# An antibody Fv against the molybdopterin synthase sulfur carrier subunit

The target, the sulfur carrier subunit of molybdopterin synthase from Gammaproteobacteria: MTIKLCFFARFREKLAINEESYTLESTTCTVEQLLMQLAARGEVWSSLFDGSQNVLVAINQNMATLTSSVSDGDEVAFFPPVTGG

The starting Fv: VH: DVQLQESGPSLVKPSQTLSLTCSVTGDSIADYIWSWIRKFPGNRLEYMGYVSEDGSTLYNPSLKSRISITRDTSKNQYYLDLNSVTTEDTATYYCANMRRHYWGQGTLVTVSA VL: DIVLTQSPATLSVTPGNSVSLSCRASQSISKMLHWYQQKSHESPRLLIKYASTLESGIPSRFRGRGRGTRFRLSINSVETEDFGMYFCQQFGEELYTFGGGTKLEIK

Backbone model:
Amino acid sequence: MTIKLCFFARFREKLAINEESYTLESTTCTVEQLLMQLAARGEVWSSLFDGSQNVLVAINQNMATLTSSVSDGDEVAFFPPVTGG
Amino acid sequence: DVQLQESGPSLVKPSQTLSLTCSVTGDSIADYIWSWIRKFPGNRLEYMGYVSEDGSTLYNPSLKSRISITRDTSKNQYYLDLNSVTTEDTATYYCANMRRHYWGQGTLVTVSA
Amino acid sequence: DIVLTQSPATLSVTPGNSVSLSCRASQSISKMLHWYQQKSHESPRLLIKYASTLESGIPSRFRGRGRGTRFRLSINSVETEDFGMYFCQQFGEELYTFGGGTKLEIK
């Protein structure tokens, strides 16, 4: 399946990319599994997506949970939790 | 640092419910998926299931309706209940965060009359 | 469920020699596989993540490779502290599973 990854705030800054077309080999994928695949790229990807930092995920502009499923053609956005400042 | 600690009885009688607590320090359990794994005599590992950050669960089909994994975010704890145990449930039980790779020390639970 | 088959069940080796352990998945899991070491009375210790990435603090004599359905863990010049159980674990689907393990023992 193919999805569009969108990176915001510190994720965009540290990765130096806004977005990416991403191909998954599996026919099923949860947000948790996607995060683990991104962390598998190593280096800055690992530090951003290995769970050491909080990450919020939206699928097609709707907030998702770690168990939410990702489907072919989805836009998946990654951004930090909003703090009051 | 994140630490996980299993607690509960070390001896349970057949047909009773095995109940364990995992106490988590260093992270809020509201932010992650939290797992239970057990190791049988003979060194076989079995993934039992998880409770997620929104309270949803997934259970190993081999355990079906016998297993319940719950949490209490105010205590930063999550729990394992395994009903109707037999001697085959004798194992070392671990709580774990499989994404962060944190494991508890493990607690041996023996099921014996 | 994704079944992981590890072989051999037991591997006897003299320290200094090299070994290779096998893990086969019942269906493709891409690189969604970890390798763990577990010594007696200890929790599992992560060695290799994502099939081939060495975990921080793990000696470079450990090497993982593979993708899809066939994975291997190599240990070059086995040391005495390397004896114990080795498990592969998949996370290619929501229900994680472990292989049956390979016991690495002194010959």
């Amino acid at each position: 399946m193919t999805i569009k990854l969108c990176f915001f705030a510190r994720f965009r800054e540290k990765l130096a990319i806004n977005e990416e077309s991403y191909t998954l080999e599996s026919t099923t994928c949860t947000v948790e599994q996607l995060l683990m695949q991104l962390a598998a790229r190593g280096e800055v990807w690992s530090s951003l997506f290995d769970g050491s930092q909080n990450v919020l995920v939206a699928i097609n502009q709707n907030m998702a949970t770690l168990t939410s499923s990702v489907s072919d053609g989805d836009e998946v956005a990654f951004f930090p939790p909003v703090t009051g400042g | 640092d994140v630490q996980l600690q299993e607690s509960g009885p070390s001896l349970v009688k057949p047909s009773q419910t095995l109940s364990l607590t995992c106490s988590v320090t260093g992270d809020s359990i509201a932010d992650y998926i939290w797992s239970w794994i057990r190791k049988f005599p003979g060194n076989r590992l079995e993934y039992m299931g998880y409770v997620s950050e929104d309270g949803s669960t997934l259970y190993n089909p081999s355990l079906k309706s016998r297993i319940s994994i719950t949490r209490d975010t105010s205590k930063n704890q999550y729990y394992l209940d395994l009903n109707s145990v037999t001697t085959e449930d004798t194992a070392t039980y671990y709580c774990a965060n499989m994404r962060r790779h944190y494991w508890g020390q493990g607690t041996l639970v023996t099921v014996s009359a | 469920d994704i079944v992981l088959t590890q072989s051999p069940a037991t591997l006897s080796v003299t320290p200094g020699n090299s070994v290779s352990l096998s893990c086969r998945a019942s269906q493709s899991i891409s690189k969604m596989l970890h390798w763990y070491q577990q010594k007696s009375h200890e929790s599992p210790r992560l060695l290799i993540k994502y099939a081939s990435t060495l975990e921080s603090g793990i000696p470079s004599r450990f090497r993982g490779r593979g993708r899809g359905t066939r994975f291997r863990l190599s240990i070059n010049s086995v040391e005495t502290e390397d004896f114990g159980m080795y498990f592969c674990q998949q996370f290619g689907e929501e229900l994680y599973t472990f292989g049956g393990g390979t016991k690495l023992e002194i010959k």

The site centres on the target helix that runs through Glu32, Met36 and Ala40, with loops around Ser26, Gly51 and Leu66 on its flanks. The antibody's heavy chain (HC) covers the Gly51 and Leu66 loops and the adjoining side of the helix, while its light chain (LC) lies along the helix from Met36 to Ala40.

Antibody residues carry an HC or LC prefix, and unprefixed residues belong to the target. Numbering is sequential along each chain. All structures and effects on binding here come from computation, not measurement. Each variant is made from the baseline, the best design so far, and compared with it.

## The LC edge near Glu25 and Ser26

The first variant changes LC Ser30 to Arg in CDR-L1, and predicted binding is weaker. The serine only grazes Glu25, whereas the arginine lies against it and hydrogen bonds to Gln37. That looks like a local gain, but across the interface HC Arg99 loses its salt bridge to Glu32. The longer side chain may shift how the Fv sits, at a cost its new contacts do not cover.

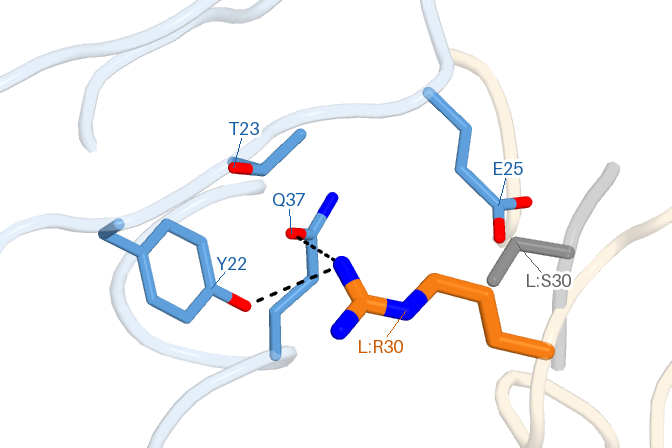
LC Ser30 to Arg beside Glu25 and Gln37, with the old side chain in gray, the new one in orange and target residues in blue. Here and below, any dashes link polar atoms that lie close in one sampled model; some don't hold up in repeat predictions, and the text doesn't count them.

With LC Gly92 to Phe, in CDR-L3, predicted binding is stronger. The glycine makes only glancing contact with Gln33. The phenylalanine rests against Ser26, and its backbone hydrogen bonds to Gln33, although HC Arg99 gives up its packing against Asp50. The ring probably covers unused surface, and replacing a flexible glycine may also steady the backbone for that bond. This variant becomes the baseline.

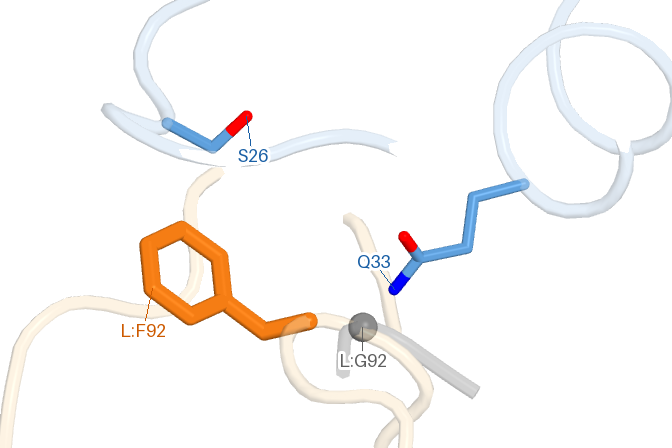
LC Gly92 to Phe, with Ser26 and Gln33 of the target.

## CDR-H3 and CDR-H2

Changing HC Arg100 to Asn in CDR-H3 makes predicted binding much weaker. The arginine packs against Gly51, and the asparagine instead hydrogen bonds to that residue's backbone. Next door, HC Arg99 loses both its Glu32 salt bridge and its contact with Met36, which LC Met32 and LC Tyr50 now touch. HC Asp54 also stops packing against Thr65. The long arginine may therefore matter partly for holding its neighbour in position.

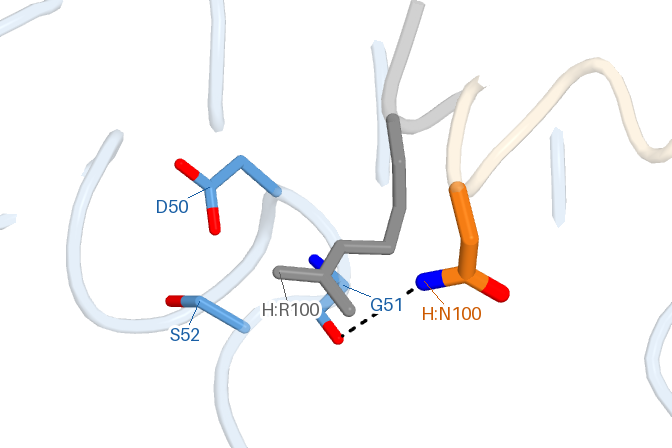
HC Arg100 to Asn next to Asp50, Gly51 and Ser52.

One position earlier, HC Arg99 to Tyr gives far weaker predicted binding. The arginine lies against Glu32, Leu35 and Met36, pairs with the Glu32 carboxylate and hydrogen bonds to the Phe49 backbone. Tyrosine keeps the packing and the backbone bond, and even adds contacts with Asp50 and Gly51. Elsewhere the HC gains packing at Leu66 and Thr67 and loses some at Thr65. A neutral ring cannot form the salt bridge, however, and the extra contacts seem to be no substitute for it.

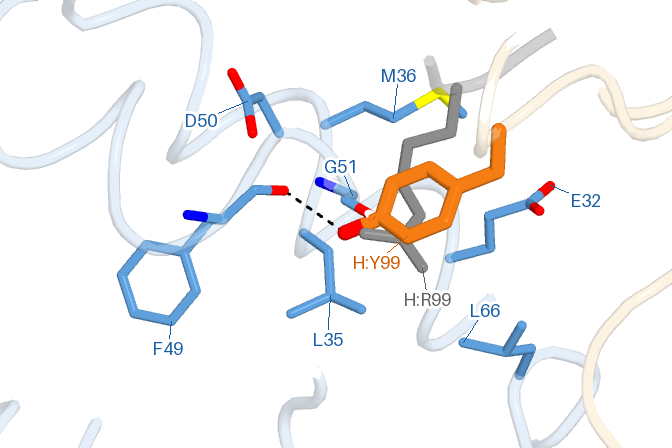
HC Arg99 to Tyr among Glu32, Leu35, Met36, Phe49, Asp50 and Gly51.

In CDR-H2, the substitution HC Glu53 to Asp strengthens predicted binding. Either acid sits against Thr65 and Leu66 and hydrogen bonds to the Leu66 backbone. The difference appears at HC Asp54, which gains a hydrogen bond to Thr67. Making the same contacts with one less methylene plausibly draws the loop closer and leaves less side-chain motion to freeze. The baseline now carries HC Asp53 along with LC Phe92.

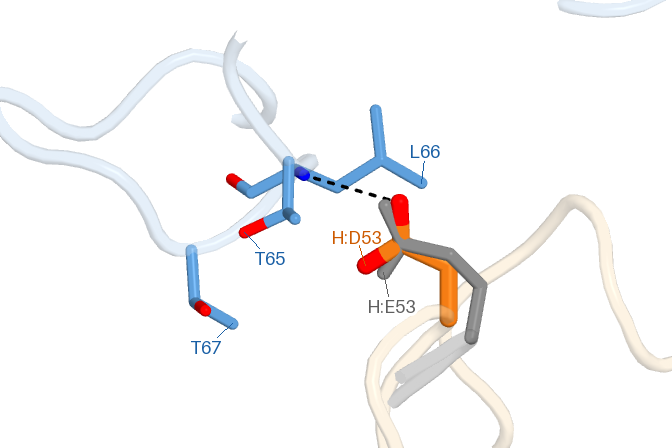
HC Glu53 to Asp against Thr65, Leu66 and Thr67.

Back in CDR-H3, HC Met98 to Phe weakens predicted binding. Neither side chain does more than brush Met36, and the only loss is the packing of LC Lys49, a framework residue, against Ala40. The contacts do not really explain this result, though a rigid ring might fit less well within the Fv itself.

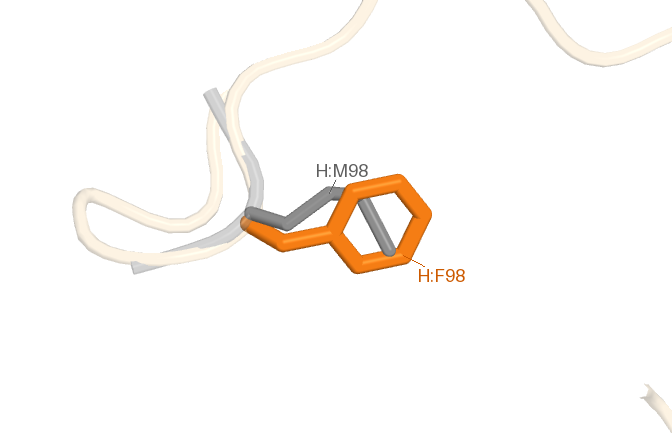
HC Met98 to Phe, with no target residue near enough to be drawn.

When the substitution is HC Asp54 to Ser, in CDR-H2, predicted binding is essentially unchanged. The aspartate hydrogen bonds to Thr65 and Thr67, while the serine keeps only the packing against Thr65. Those bonds apparently bring little net benefit, perhaps because water serves the threonine hydroxyls about as well. The baseline keeps its aspartate.

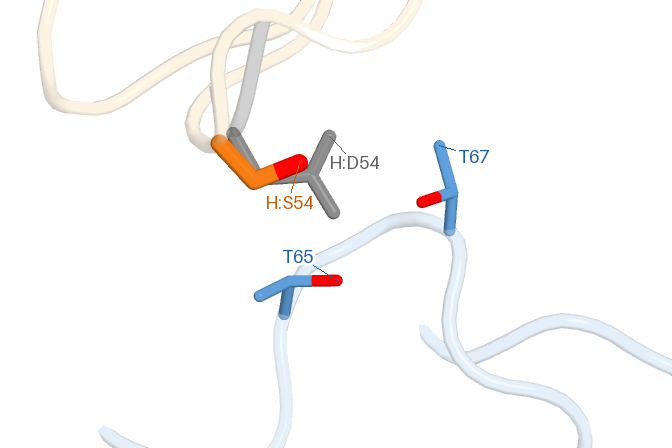
HC Asp54 to Ser beside Thr65 and Thr67.

The next variant takes HC Arg99 to Lys, and predicted binding is much weaker. The complex cannot be modelled with confidence, so there are no new contacts to interpret. Lysine keeps the charge, but it is shorter and lacks the flat guanidinium with its spread of hydrogen bond donors. Engaging Glu32 and the Phe49 backbone together may require that geometry.

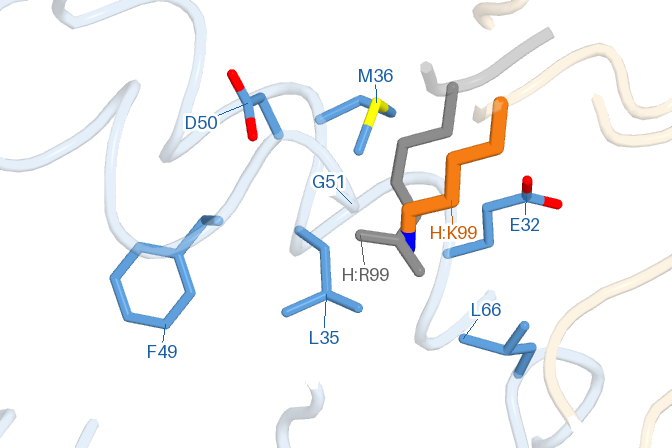
HC Arg99 to Lys, with nearby target residues including Glu32, Met36 and Phe49.

For HC Arg99 to Val, predicted binding is again far weaker, and no reliable pose emerges. A short, branched hydrocarbon has neither the reach nor the polar groups for the arginine's interactions. Taken with tyrosine and lysine, this suggests that the position needs length, charge and hydrogen bonding in one side chain.

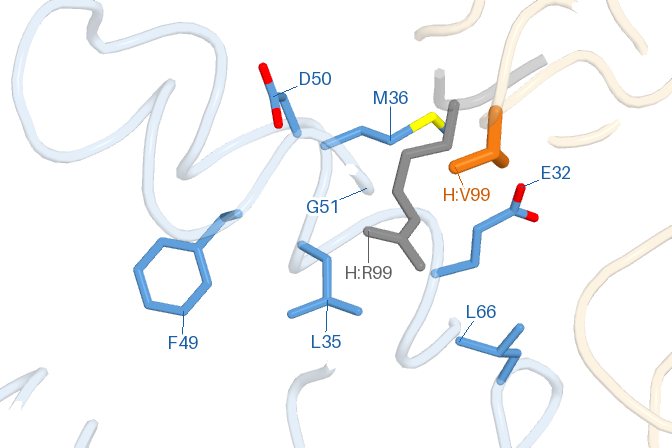
HC Arg99 to Val, shown with Glu32, Leu35, Met36 and Phe49.

Returning to CDR-H2, HC Asp54 to Met leaves predicted binding weaker. Methionine stays against Thr65 but forms no hydrogen bond to either threonine, and HC Asp53 loses its own Thr65 packing. Serine sheds the same bonds without penalty, so the likelier cause is the bulkier side chain disturbing its neighbour.

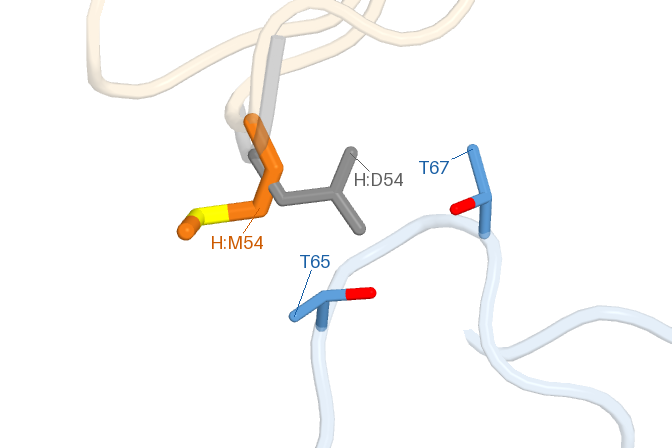
HC Asp54 to Met, with Thr65 and Thr67.

## The LC over the target helix

In CDR-L3, LC Phe92 to Tyr leaves predicted binding about the same. Both residues contact Ser26 and make the backbone hydrogen bond to Gln33, and LC Met32 now reaches Ser26 too. The added hydroxyl seems to matter little, as one would expect if the ring and backbone do the work. Phenylalanine stays in the baseline.

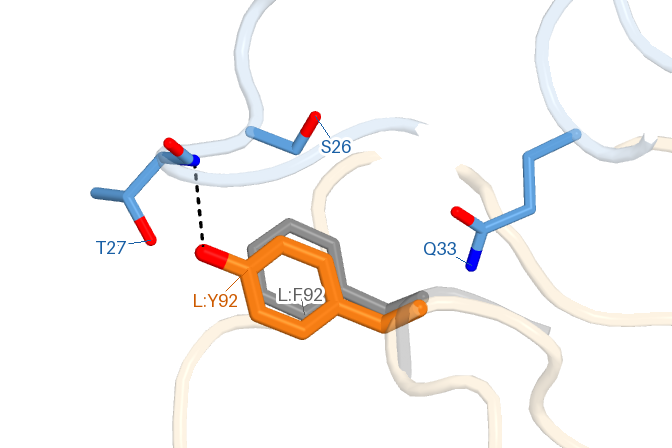
LC Phe92 to Tyr near Ser26, Thr27 and Gln33.

Further along that loop, LC Tyr96 to Leu results in weaker predicted binding. The tyrosine just reaches Met36, and the leucine has no consistent contact with the target. So faint a contact is a thin explanation. This part of CDR-L3 commonly packs against the HC, so the ring may help support the binding surface from beneath.

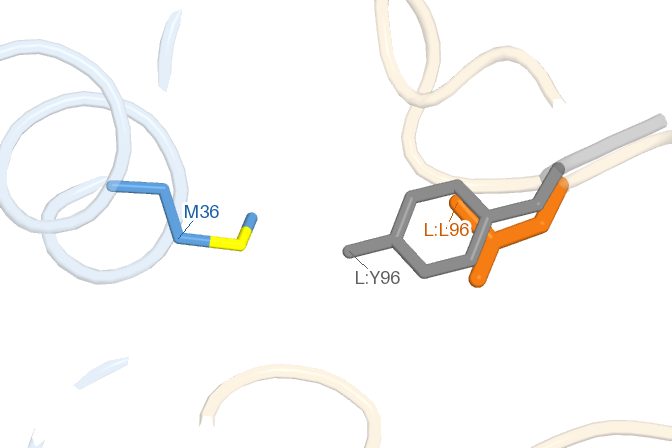
LC Tyr96 to Leu, with Met36 of the target.

The CDR-L1 substitution LC Met32 to Leu makes no appreciable difference to predicted binding. Methionine lies across Gln33 and Gln37. Leucine retains only Gln37, and LC Tyr50 loses its contact with that glutamine. A hydrophobic side chain of similar size appears sufficient here, and the baseline remains as it is.

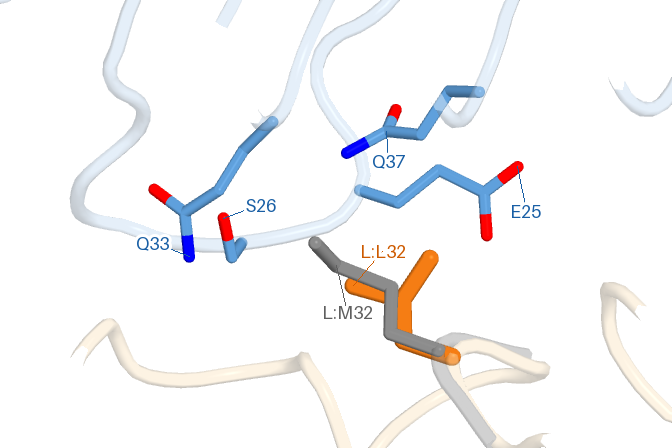
LC Met32 to Leu among Glu25, Ser26, Gln33 and Gln37.

## Around Glu32 and the Leu66 loop

With HC Ile33 to Lys, in CDR-H1, predicted binding becomes much weaker. Like the isoleucine, the lysine packs against Glu32 and Leu66, and it adds a salt bridge to Glu32. But HC Arg99 loses its own bridge to that glutamate along with its Met36 contact, and HC Asp53 comes off Thr65. New contacts from HC Ser56 and LC Tyr50 do not compensate. The lysine probably competes for a carboxylate that already has a better-placed partner.

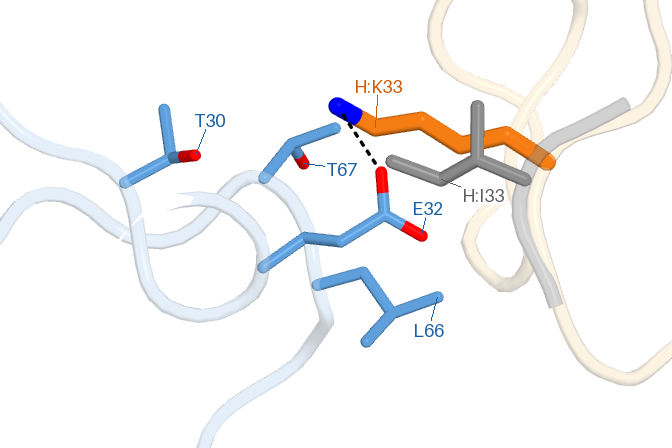
HC Ile33 to Lys, with Thr30, Glu32, Leu66 and Thr67.

Changing HC Asp53 to Asn yields weaker predicted binding. The amide still touches Leu66, but the backbone hydrogen bond and the Thr65 packing are gone, as is the bond from HC Asp54 to Thr67. Glutamate and aspartate both make the Leu66 bond, which suggests that a carboxylate is the preferred acceptor for that backbone NH. Matching the size alone does not seem to be enough.

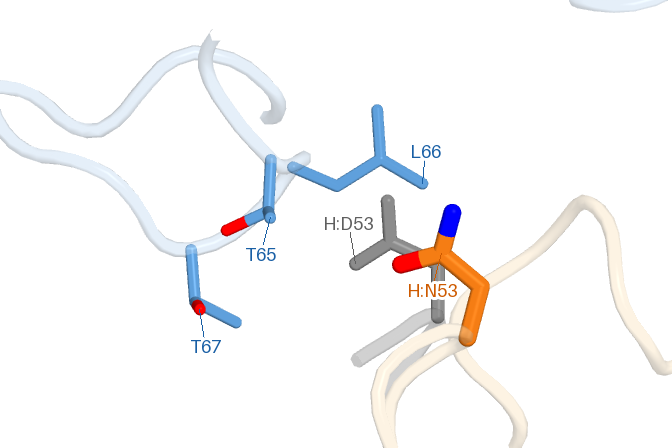
HC Asp53 to Asn beside Thr65, Leu66 and Thr67.

The variant with LC Glu94 to Phe, in CDR-L3, has much weaker predicted binding. The glutamate rests against Thr30, whereas the ring leaves it and only skims Gln33. Other LC contacts go too: LC Ser30 with Glu25, LC Lys49 with Ala40 and LC Tyr50 with Gln37. Meanwhile the HC gains contacts at Thr67 and Asp50. The pattern suggests that a bulky hydrophobic group suits this polar spot poorly and tilts the Fv away from its LC footing.

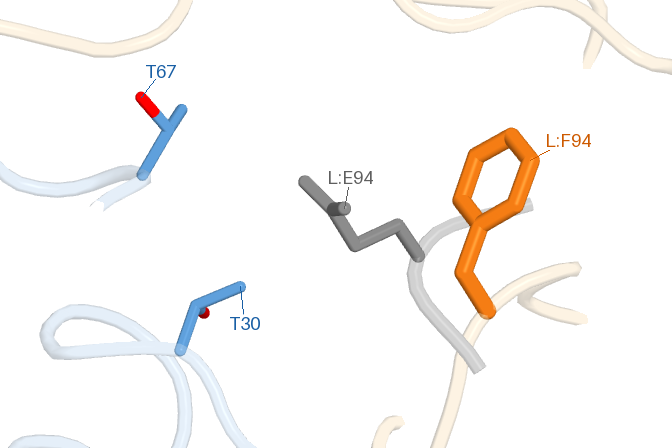
LC Glu94 to Phe, with Thr30 and Thr67.

At the start of CDR-H2, HC Tyr50 to Arg weakens predicted binding. The tyrosine packs against Thr67, which the arginine hardly reaches, and no other contact changes. A firm aromatic surface probably seats the threonine better than a flexible, charged chain does.

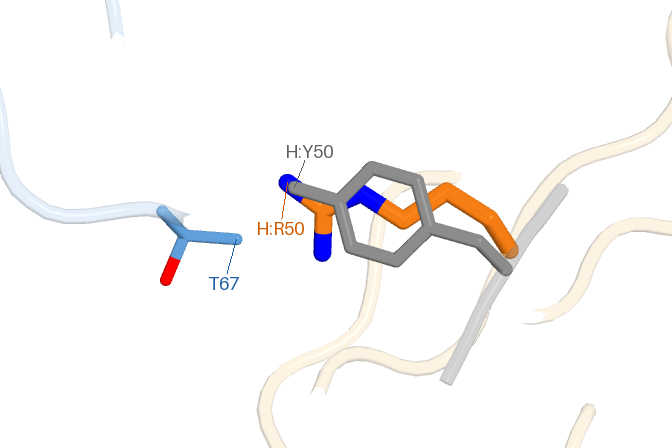
HC Tyr50 to Arg next to Thr67.

In CDR-H1, HC Tyr32 to Thr makes predicted binding far weaker. The tyrosine lies against Gly51 and hydrogen bonds to its backbone, while the much shorter threonine merely grazes Leu66. CDR-H3 contacts rearrange as well: HC Arg99 gains Gly51 but loses the Glu32 salt bridge, and HC Arg100 trades Ser52 packing for a hydrogen bond to Asn54. The tyrosine may both hold the Gly51 loop and keep those arginines in register.

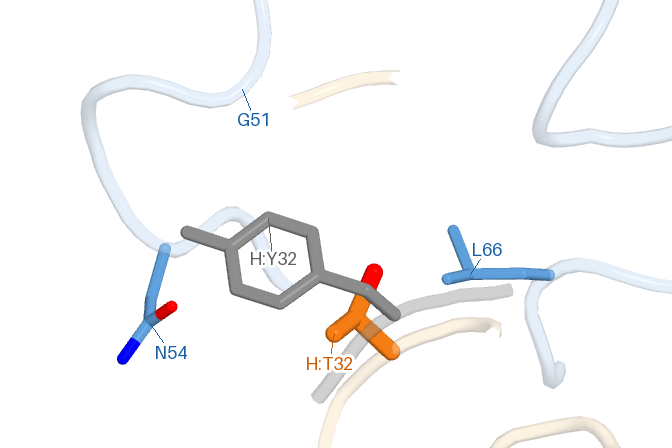
HC Tyr32 to Thr, with Gly51, Asn54 and Leu66.

## The interface as a whole

The best design combines LC Gly92 to Phe with HC Glu53 to Asp. Its predicted binding is much stronger than that of the starting Fv, and its interface is modelled with confidence.

Its sequence: VH: DVQLQESGPSLVKPSQTLSLTCSVTGDSIADYIWSWIRKFPGNRLEYMGYVSDDGSTLYNPSLKSRISITRDTSKNQYYLDLNSVTTEDTATYYCANMRRHYWGQGTLVTVSA VL: DIVLTQSPATLSVTPGNSVSLSCRASQSISKMLHWYQQKSHESPRLLIKYASTLESGIPSRFRGRGRGTRFRLSINSVETEDFGMYFCQQFFEELYTFGGGTKLEIK

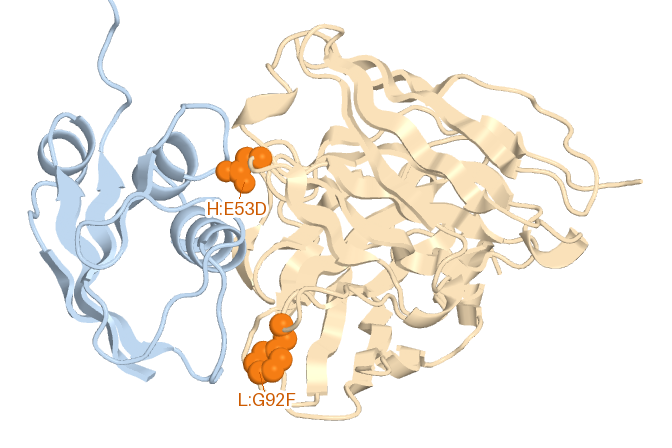
The final complex, with the target in pale blue, the Fv in pale orange and the side chains that differ from the start as orange spheres.

The predictions favor an interface built around HC Arg99, which pairs with Glu32, lies against Leu35 and Met36, and bonds to the Phe49 backbone. Lysine, tyrosine and valine all fall far short there. Around it they favor HC Tyr32 and HC Arg100 on the Gly51 loop, and the uncharged HC Ile33 against Glu32 and Leu66. On the Leu66 loop, the preference is for a short carboxylate at HC 53, a small polar residue at HC 54 and an aromatic ring at HC 50.

On the LC side, the predictions favor phenylalanine or tyrosine at LC 92 against Ser26 and glutamate at LC 94 beside Thr30, with either methionine or leucine at LC 32. HC Met98 and LC Tyr96 are worth keeping despite their marginal contact with the target.

They argue against a competing positive charge near Glu32, an arginine at LC 30, and large hydrophobic side chains at HC 54 or LC 94. Above all, every variant that gains a contact while losing the salt bridge between HC Arg99 and Glu32 is predicted to bind more weakly.